The target was a diamine N-acetyltransferase from Eubacteriales, possibly a single domain of it, with the sequence: MNIYFKKVTSENYKKVILLSVEESQRNFIESNEVSLEESKTGDHWRPVAIYNDNDIIGFAMYGYFHCEKRVWLDRLMIDKNHQGKGYGKIVLKLLINHIISEYKCDEIYLSILKDNVNAQRLYEEFNFRFNGELDISGEFIMVLKI

The starting design was a 69-residue minibinder: MTPEELAEKLEKFRAIFRLILAASDNPENRERMIELYEEQVEALKEIEDKDEFYRLQRAFIRELWREAQ

Computed backbone of the complex, before any changes:
Amino acid sequence: MNIYFKKVTSENYKKVILLSVEESQRNFIESNEVSLEESKTGDHWRPVAIYNDNDIIGFAMYGYFHCEKRVWLDRLMIDKNHQGKGYGKIVLKLLINHIISEYKCDEIYLSILKDNVNAQRLYEEFNFRFNGELDISGEFIMVLKI
Amino acid sequence: MTPEELAEKLEKFRAIFRLILAASDNPENRERMIELYEEQVEALKEIEDKDEFYRLQRAFIRELWREAQ
Repeated sequence: MNIYFKKVTSENYKKVILLSVEESQRNFIESNEVSLEESKTGDHWRPVAIYNDNDIIGFAMYGYFHCEKRVWLDRLMIDKNHQGKGYGKIVLKLLINHIISEYKCDEIYLSILKDNVNAQRLYEEFNFRFNGELDISGEFIMVLKI
Repeated sequence: MTPEELAEKLEKFRAIFRLILAASDNPENRERMIELYEEQVEALKEIEDKDEFYRLQRAFIRELWREAQ
């Protein structure tokens, strides 16, 4: 098992957009094709494919917002055929380190729907805590202080 | 943002909307999605700060995606 991240390019794009979440998760996260189209709206976005050895097992998207001076983790998904194998915790740990290495940041932000309880538990396990803010769509903001 | 930068960002947002609309399996949602998108565009036109635009756009994409389900 060798988990790592690669930039999404024309060479891996088609494989990335074929990944999908379980039906129960669809309301919490957009398709990777939608997220990749969103990533083209600004050069601050960092869409990455998540690899295990030679296989693409997931997708993440993060970025730095200059006026806020905040790093956001906006997308994280593991393909449904790779879920339930313990990848979620391993990937999140490595992704946090990857983001810190890229930006030298001391905080990472994310937003979450209140009823996405499984994701909330995972993020709390990694020391994300609600900071009392809501985003403009009413999602709860969690922050990891490094 | 300049007016030209705003127009470019709105065109990219329109491309995202078209993608979500095409992915919808429910034709009864199309009218509601179009109405929602039109309201979202009017709100995005009022945003001067680039980072605020991206955050609002993210929220709006999520709303459109949920409506398409």

The site on the target was largely acidic. It included a helix bearing Val34, Glu37, Glu38 and Thr41, strands bearing Phe65, Trp72 and Asp74, and a loop running from Asp135 to Glu139. The binder met it mainly through its first and third helices. All structures and effects on binding described here were computed, and none was measured. Each step altered the current lead, meaning the best design up to that point, and was judged against it.

The first step put tyrosine in place of the binder's Arg55 and glutamine in place of Arg58, both in the third helix. Arg55 had lain against the target's Phe65 and Trp72 and paired with Glu68, while Arg58 had formed salt bridges to Asp74 and Asp135 and a hydrogen bond to Ser111. With these changes, the binder was predicted to bind far worse, and no reliable pose emerged. Removing two positive charges from an acidic site was a likely cause, though their effects could not be separated.

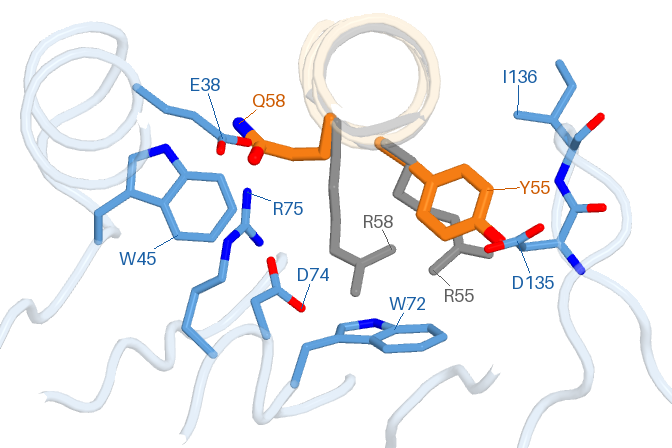
Tyrosine in place of Arg55 and glutamine in place of Arg58, laid onto the earlier pose near the target's Trp72, Asp74 and Asp135, with old side chains gray, new ones orange and target residues blue. Here and below, any dashes link polar atoms that lie close in one sampled model; only those that persist from model to model count as bonds in the text.

Next came asparagine in place of Tyr54, a third-helix residue that had rested against the target's Thr41, Gly42, His44 and Phe65 and hydrogen-bonded to the Thr41 backbone. Carrying it, the binder formed a far weaker predicted interaction than the current lead and had no dependable placement. Asparagine can make hydrogen bonds, but probably lacked the reach and broad surface of the ring.

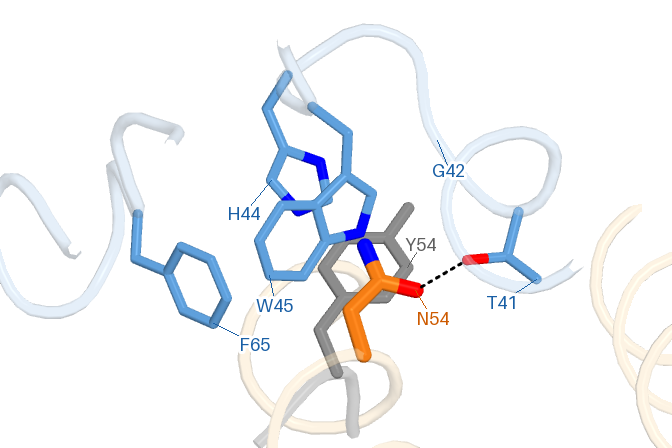
Asparagine in place of Tyr54, with the target's Thr41, Gly42, His44 and Phe65.

The following step introduced histidine in place of Asp51 and tyrosine in place of Trp65, toward opposite ends of the third helix. Asp51 had touched the target's Phe65 and Cys67 and bonded to the backbone of His66 and Cys67. Trp65 had covered the target's Glu30, Ser31 and Val34 and bonded to the backbone of Arg26 and Ile29. The pair pushed predicted binding sharply downward. Histidine kept only the Cys67 contact, while tyrosine kept the packing but bonded to the Ser31 backbone instead. Lost hydrogen bonds at either end could have been responsible.

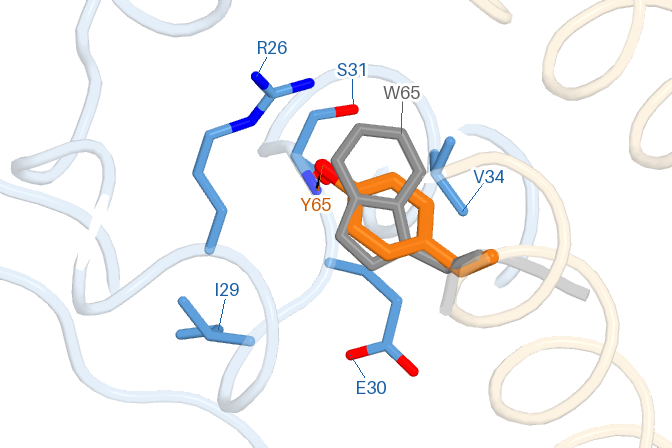
Tyrosine in place of Trp65, with the target's Arg26, Ile29, Glu30, Ser31 and Val34.

Histidine in place of Lys12 was then combined with leucine in place of Glu63. Lys12, in the first helix, had touched the target's Thr41 and bonded to the Lys40 backbone; Glu63, in the third, had no lasting contact. With both changes, the binder plausibly bound better in the model, and it became the current lead. His12 still touched Thr41 without the backbone bond, and Leu63 settled against the target's Ser137. The binder's Arg62 gained a hydrogen bond to Ser111, and its Arg66 reached Asn27 and the Ser137 backbone. Shedding a negative charge near an acidic loop may have helped, but neither change was tested alone.

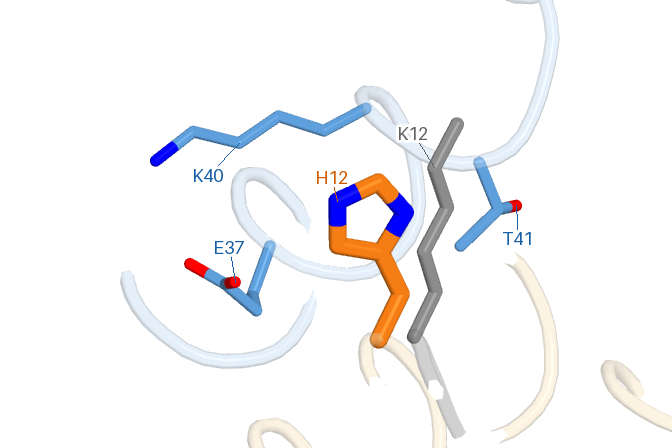
Histidine in place of Lys12, with the target's Glu37, Lys40 and Thr41.

The next step placed alanine in place of Leu63 and proline in place of Arg66. Both old residues had touched the target's Ser137, and Arg66 had also bonded to its backbone and met Asn27 and Leu113. This variant's computed interaction was much weaker than that of the current lead, and its position was uncertain. Both side chains had been shortened, and proline, which cannot donate a backbone hydrogen bond, may also have disrupted the end of the helix.

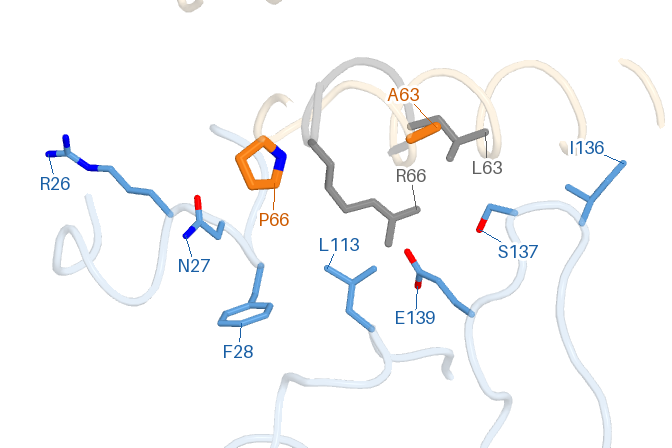
Alanine in place of Leu63 and proline in place of Arg66, with the target's Asn27, Leu113, Ser137 and Glu139.

Another step put proline in place of Arg55, which had contacted the target's Phe65, Trp72 and Glu68, the last through a salt bridge. The change moved predicted binding upward and was carried forward with His12 and Leu63. Pro55 touched only Phe65. Elsewhere in the binder, Arg58 gained contact with Phe65 and no longer sat close to the target's positive Arg75, Ala59 reached Ser137, and the Ala23 backbone bonded to Arg26, although Asp51 lost Cys67. A compact residue may have let its neighbors seat more favorably. The salt bridge appeared dispensable, which suggested that the first step had suffered from losing Arg58 or from tyrosine's bulk.

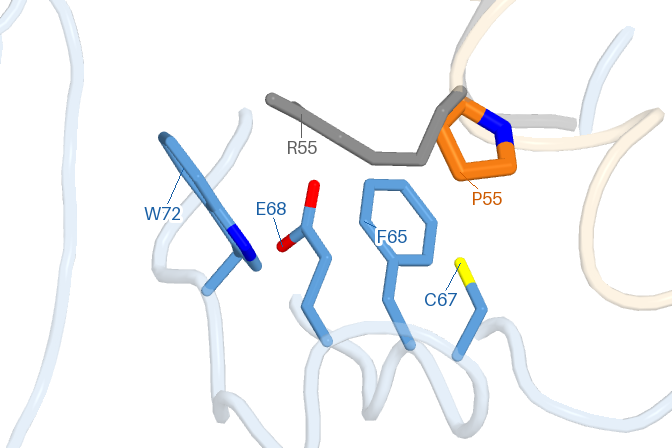
Proline in place of Arg55, with the target's Phe65, Cys67, Glu68 and Trp72.

Glycine in place of Ala59 removed a third-helix methyl group that had lain against the target's Ile136 and Ser137. The binder was expected to bind about equally well, and the current lead was retained. Glycine only grazed those residues, so the methyl contact probably contributed little.

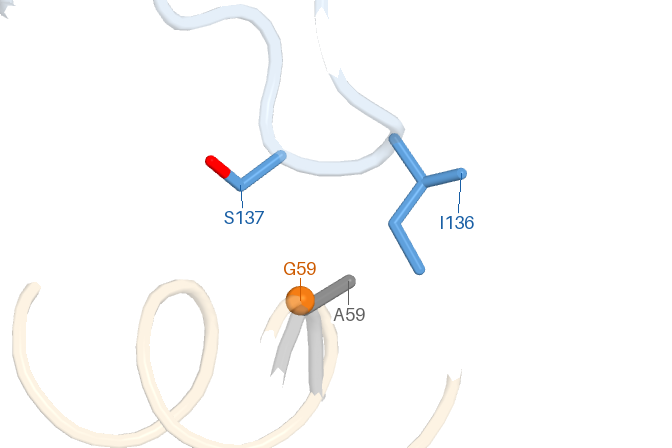
Glycine in place of Ala59, with the target's Ile136 and Ser137.

Asparagine in place of Tyr54 was then paired with isoleucine in place of Leu56. The tyrosine had spanned the target's Thr41, Gly42, His44 and Phe65, and the leucine had touched Ile136. Carrying both, the binder had a far weaker modelled interaction and no trustworthy pose. The tyrosine change had done as much on its own, so little could be learned about isoleucine.

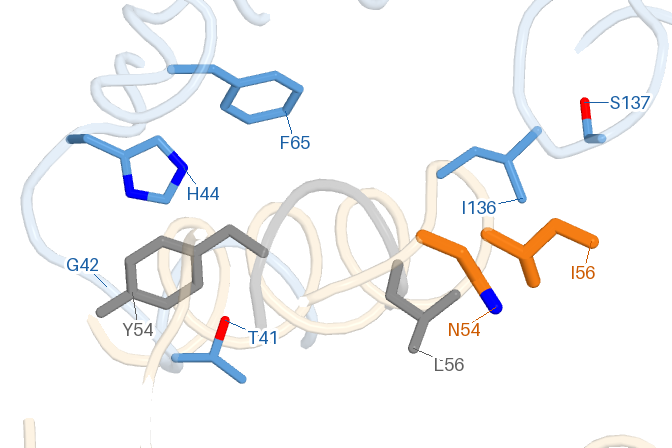
Asparagine in place of Tyr54 and isoleucine in place of Leu56, laid onto the earlier pose near the target's Thr41, His44, Phe65 and Ile136.

Methionine in place of Arg58 altered a residue that had packed against the target's Phe65, Trp72 and Asp74, paired with Asp74 and Asp135, and bonded to Ser111. It drove predicted binding steeply downward, leaving the binder without a settled position. Methionine is long and flexible but uncharged, so packing alone seemed unable to satisfy the two aspartates.

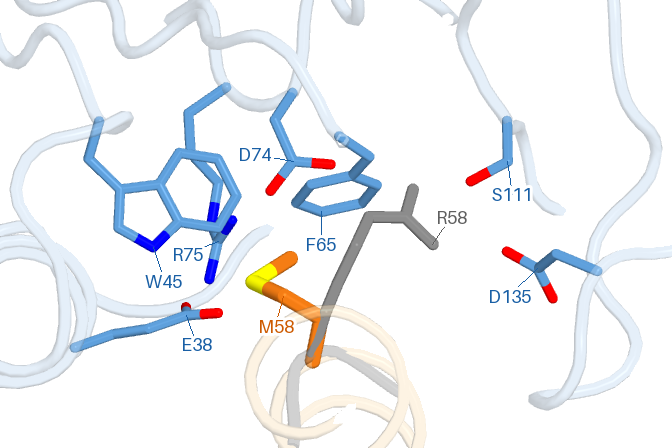
Methionine in place of Arg58, laid onto the earlier pose near the target's Phe65, Asp74, Ser111 and Asp135.

In the first helix, valine was tried in place of Ile16, which had rested against the target's Glu37 and Glu38. With valine there, computed binding was about the same, and the change was not adopted. Valine kept both contacts, suggesting that a slightly smaller branched side chain was sufficient.

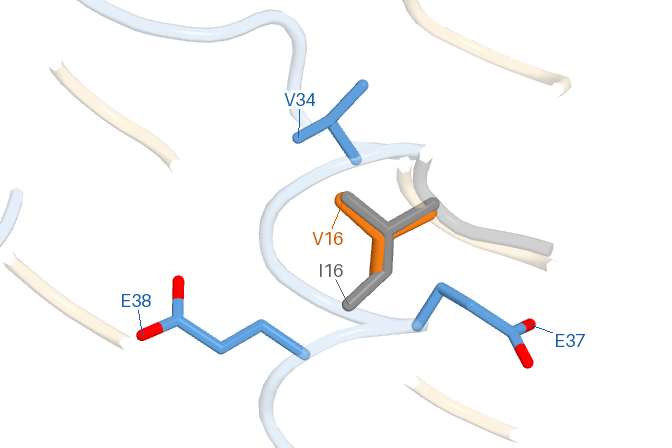
Valine in place of Ile16, with the target's Val34, Glu37 and Glu38.

A further step joined asparagine in place of Tyr54 with glycine in place of Ala59. The old residues had touched the target's patch around Thr41 and Phe65 and its Ile136 and Ser137, respectively. The predicted interaction fell far short of the current lead's, and no credible complex was obtained. Glycine alone had been neutral, which pointed to the missing tyrosine.

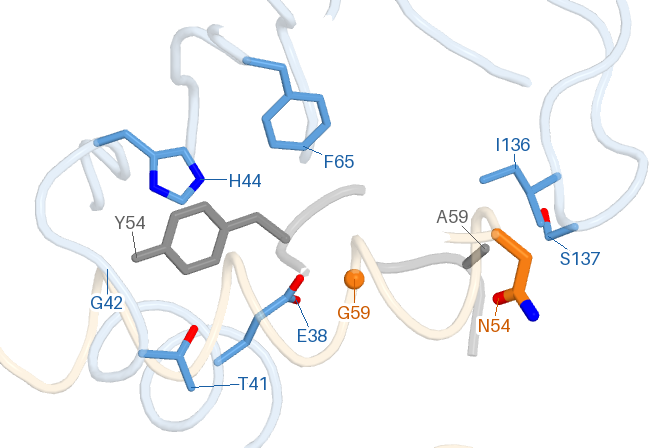
Asparagine in place of Tyr54 and glycine in place of Ala59, laid onto the earlier pose near the target's Thr41, Phe65, Ile136 and Ser137.

Asparagine in place of Arg58 revisited the partner of the target's Asp74, Asp135 and Ser111. It lowered predicted binding greatly, and the binder could not be placed with confidence. A short polar group had fared like the long nonpolar one, implying that this position needed positive charge, probably together with reach.

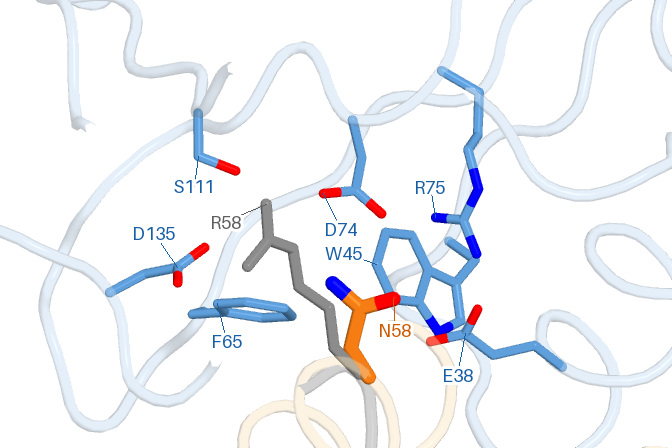
Asparagine in place of Arg58, laid onto the earlier pose near the target's Asp74, Ser111 and Asp135.

Asparagine was next put in place of Asp51, which by then touched only the target's His66. The binder was predicted to bind much as before, and the current lead stood. Asn51 kept that contact, although the binder's Tyr54 lost its hydrogen bond to the Thr41 backbone. The negative charge at position 51 therefore seemed unnecessary, and Tyr54 perhaps mattered more for its packing than for that bond.

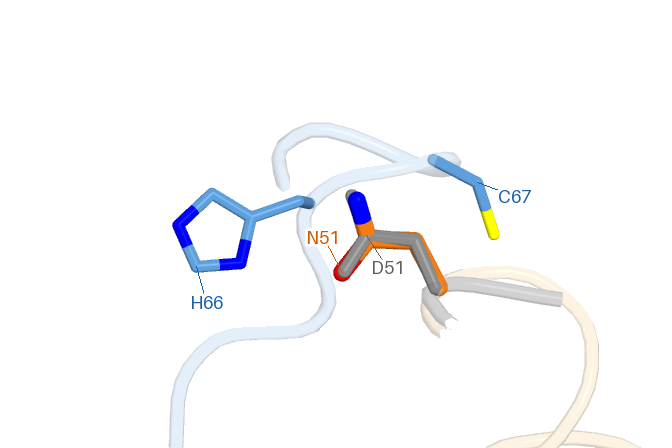
Asparagine in place of Asp51, with the target's His66 and Cys67.

Another step used asparagine in place of both Tyr54 and Gln69. Tyr54 had covered the target's patch around Thr41 and Phe65, and Gln69, at the binder's tail, had touched Asn27. This design formed a much weaker computed interaction than the current lead, with no well-defined pose. Loss of the ring was again a sufficient explanation, leaving the effect at the tail unknown.

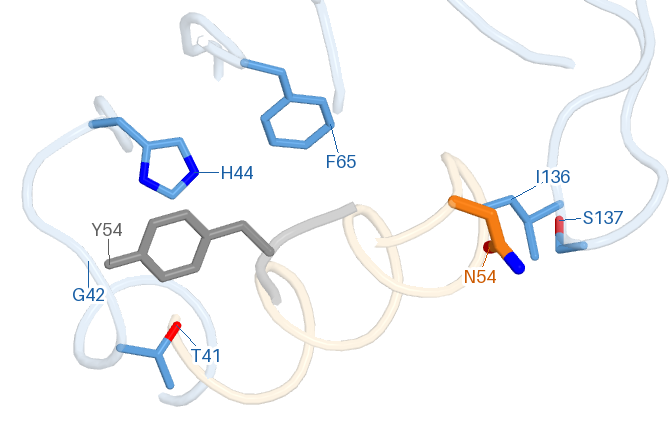
Asparagine in place of Tyr54, laid onto the earlier pose near the target's Thr41, Gly42, His44 and Phe65.

Valine in place of Asp51 altered the residue beside the target's His66, near the start of the third helix. It sent predicted binding far downward. Val51 touched Cys67 instead and the binder shifted, its first helix losing the contacts of Lys9 with the Thr41 backbone, Ala15 with Glu37, and Leu19 with Val34. Since asparagine had been tolerated, the position probably suited a small polar side chain better than a branched hydrophobic one.

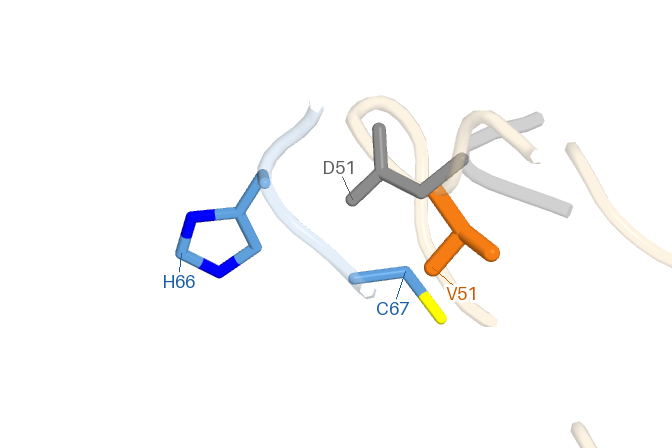
Valine in place of Asp51, with the target's His66 and Cys67.

Aspartate was then placed in place of both Asn26 and Tyr54. Asn26, in a binder loop, had no persistent contact, whereas Tyr54 had met the target's Thr41, Gly42, His44 and Phe65. With the two aspartates, the binder was expected to bind far worse and had no reliable orientation. Losing the ring was the likeliest cause, perhaps compounded by added negative charge facing an acidic target.

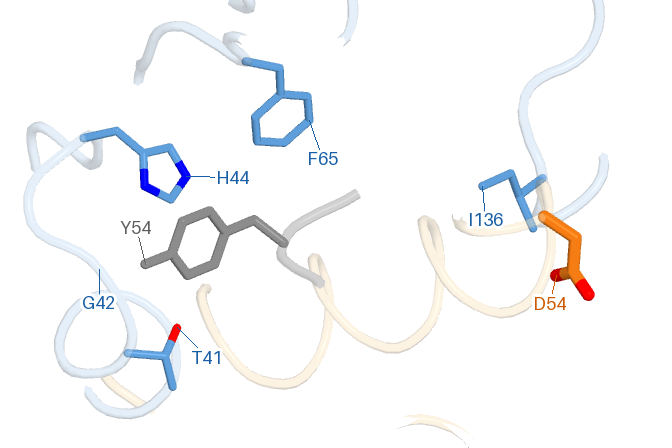
Aspartate in place of Tyr54, laid onto the earlier pose near the target's Thr41, Gly42, His44 and Phe65.

Serine in place of Arg62 changed a third-helix residue that had formed salt bridges with the target's Asp74 and Glu139 and bonded to the Asp74 backbone, while lying close to the positive Arg75. Carrying serine, the binder made a far weaker predicted interaction, and no convincing pose was found. Any relief from repulsion was apparently outweighed by losing the acidic partners.

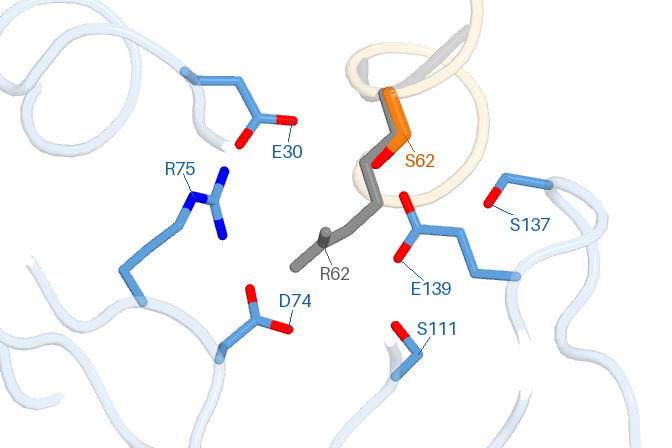
Serine in place of Arg62, laid onto the earlier pose near the target's Asp74, Arg75 and Glu139.

The best design overall thus carried histidine in place of Lys12, proline in place of Arg55 and leucine in place of Glu63. It was predicted to bind far better than the starting design, through a confidently modelled interface. Its sequence was: MTPEELAEKLEHFRAIFRLILAASDNPENRERMIELYEEQVEALKEIEDKDEFYPLQRAFIRLLWREAQ

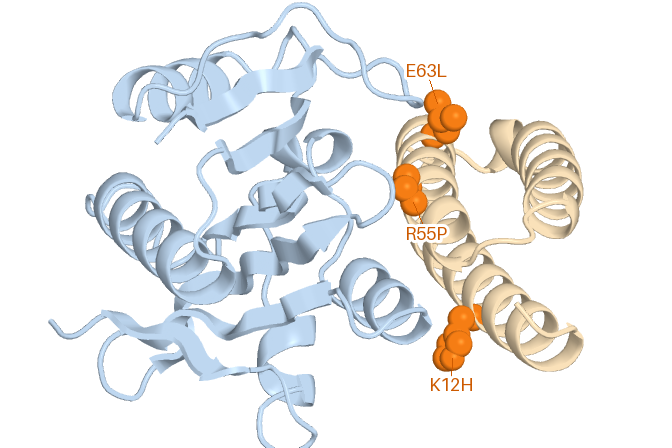
The whole final complex, with the target pale blue, the binder pale orange and the side chains that differ from the start as orange spheres.

The predictions favored a binder anchored by three positions on its third helix. Position 54 called for a large ring such as tyrosine against the target's Thr41, Gly42, His44 and Phe65. Positions 58 and 62 called for long, positive arginines to meet the target's Asp74, Asp135 and Glu139. Around these, the predictions favored a compact proline at 55, a small polar residue at 51, and histidine at 12 together with leucine at 63. The binder's Trp65 and Arg66 seemed worth keeping, although each was altered only alongside another residue. Valine at 16 and glycine at 59 were tolerated without gain. The changes to avoid were short polar residues at 54, uncharged residues at 58 or 62, valine at 51 and, less certainly, proline at 66.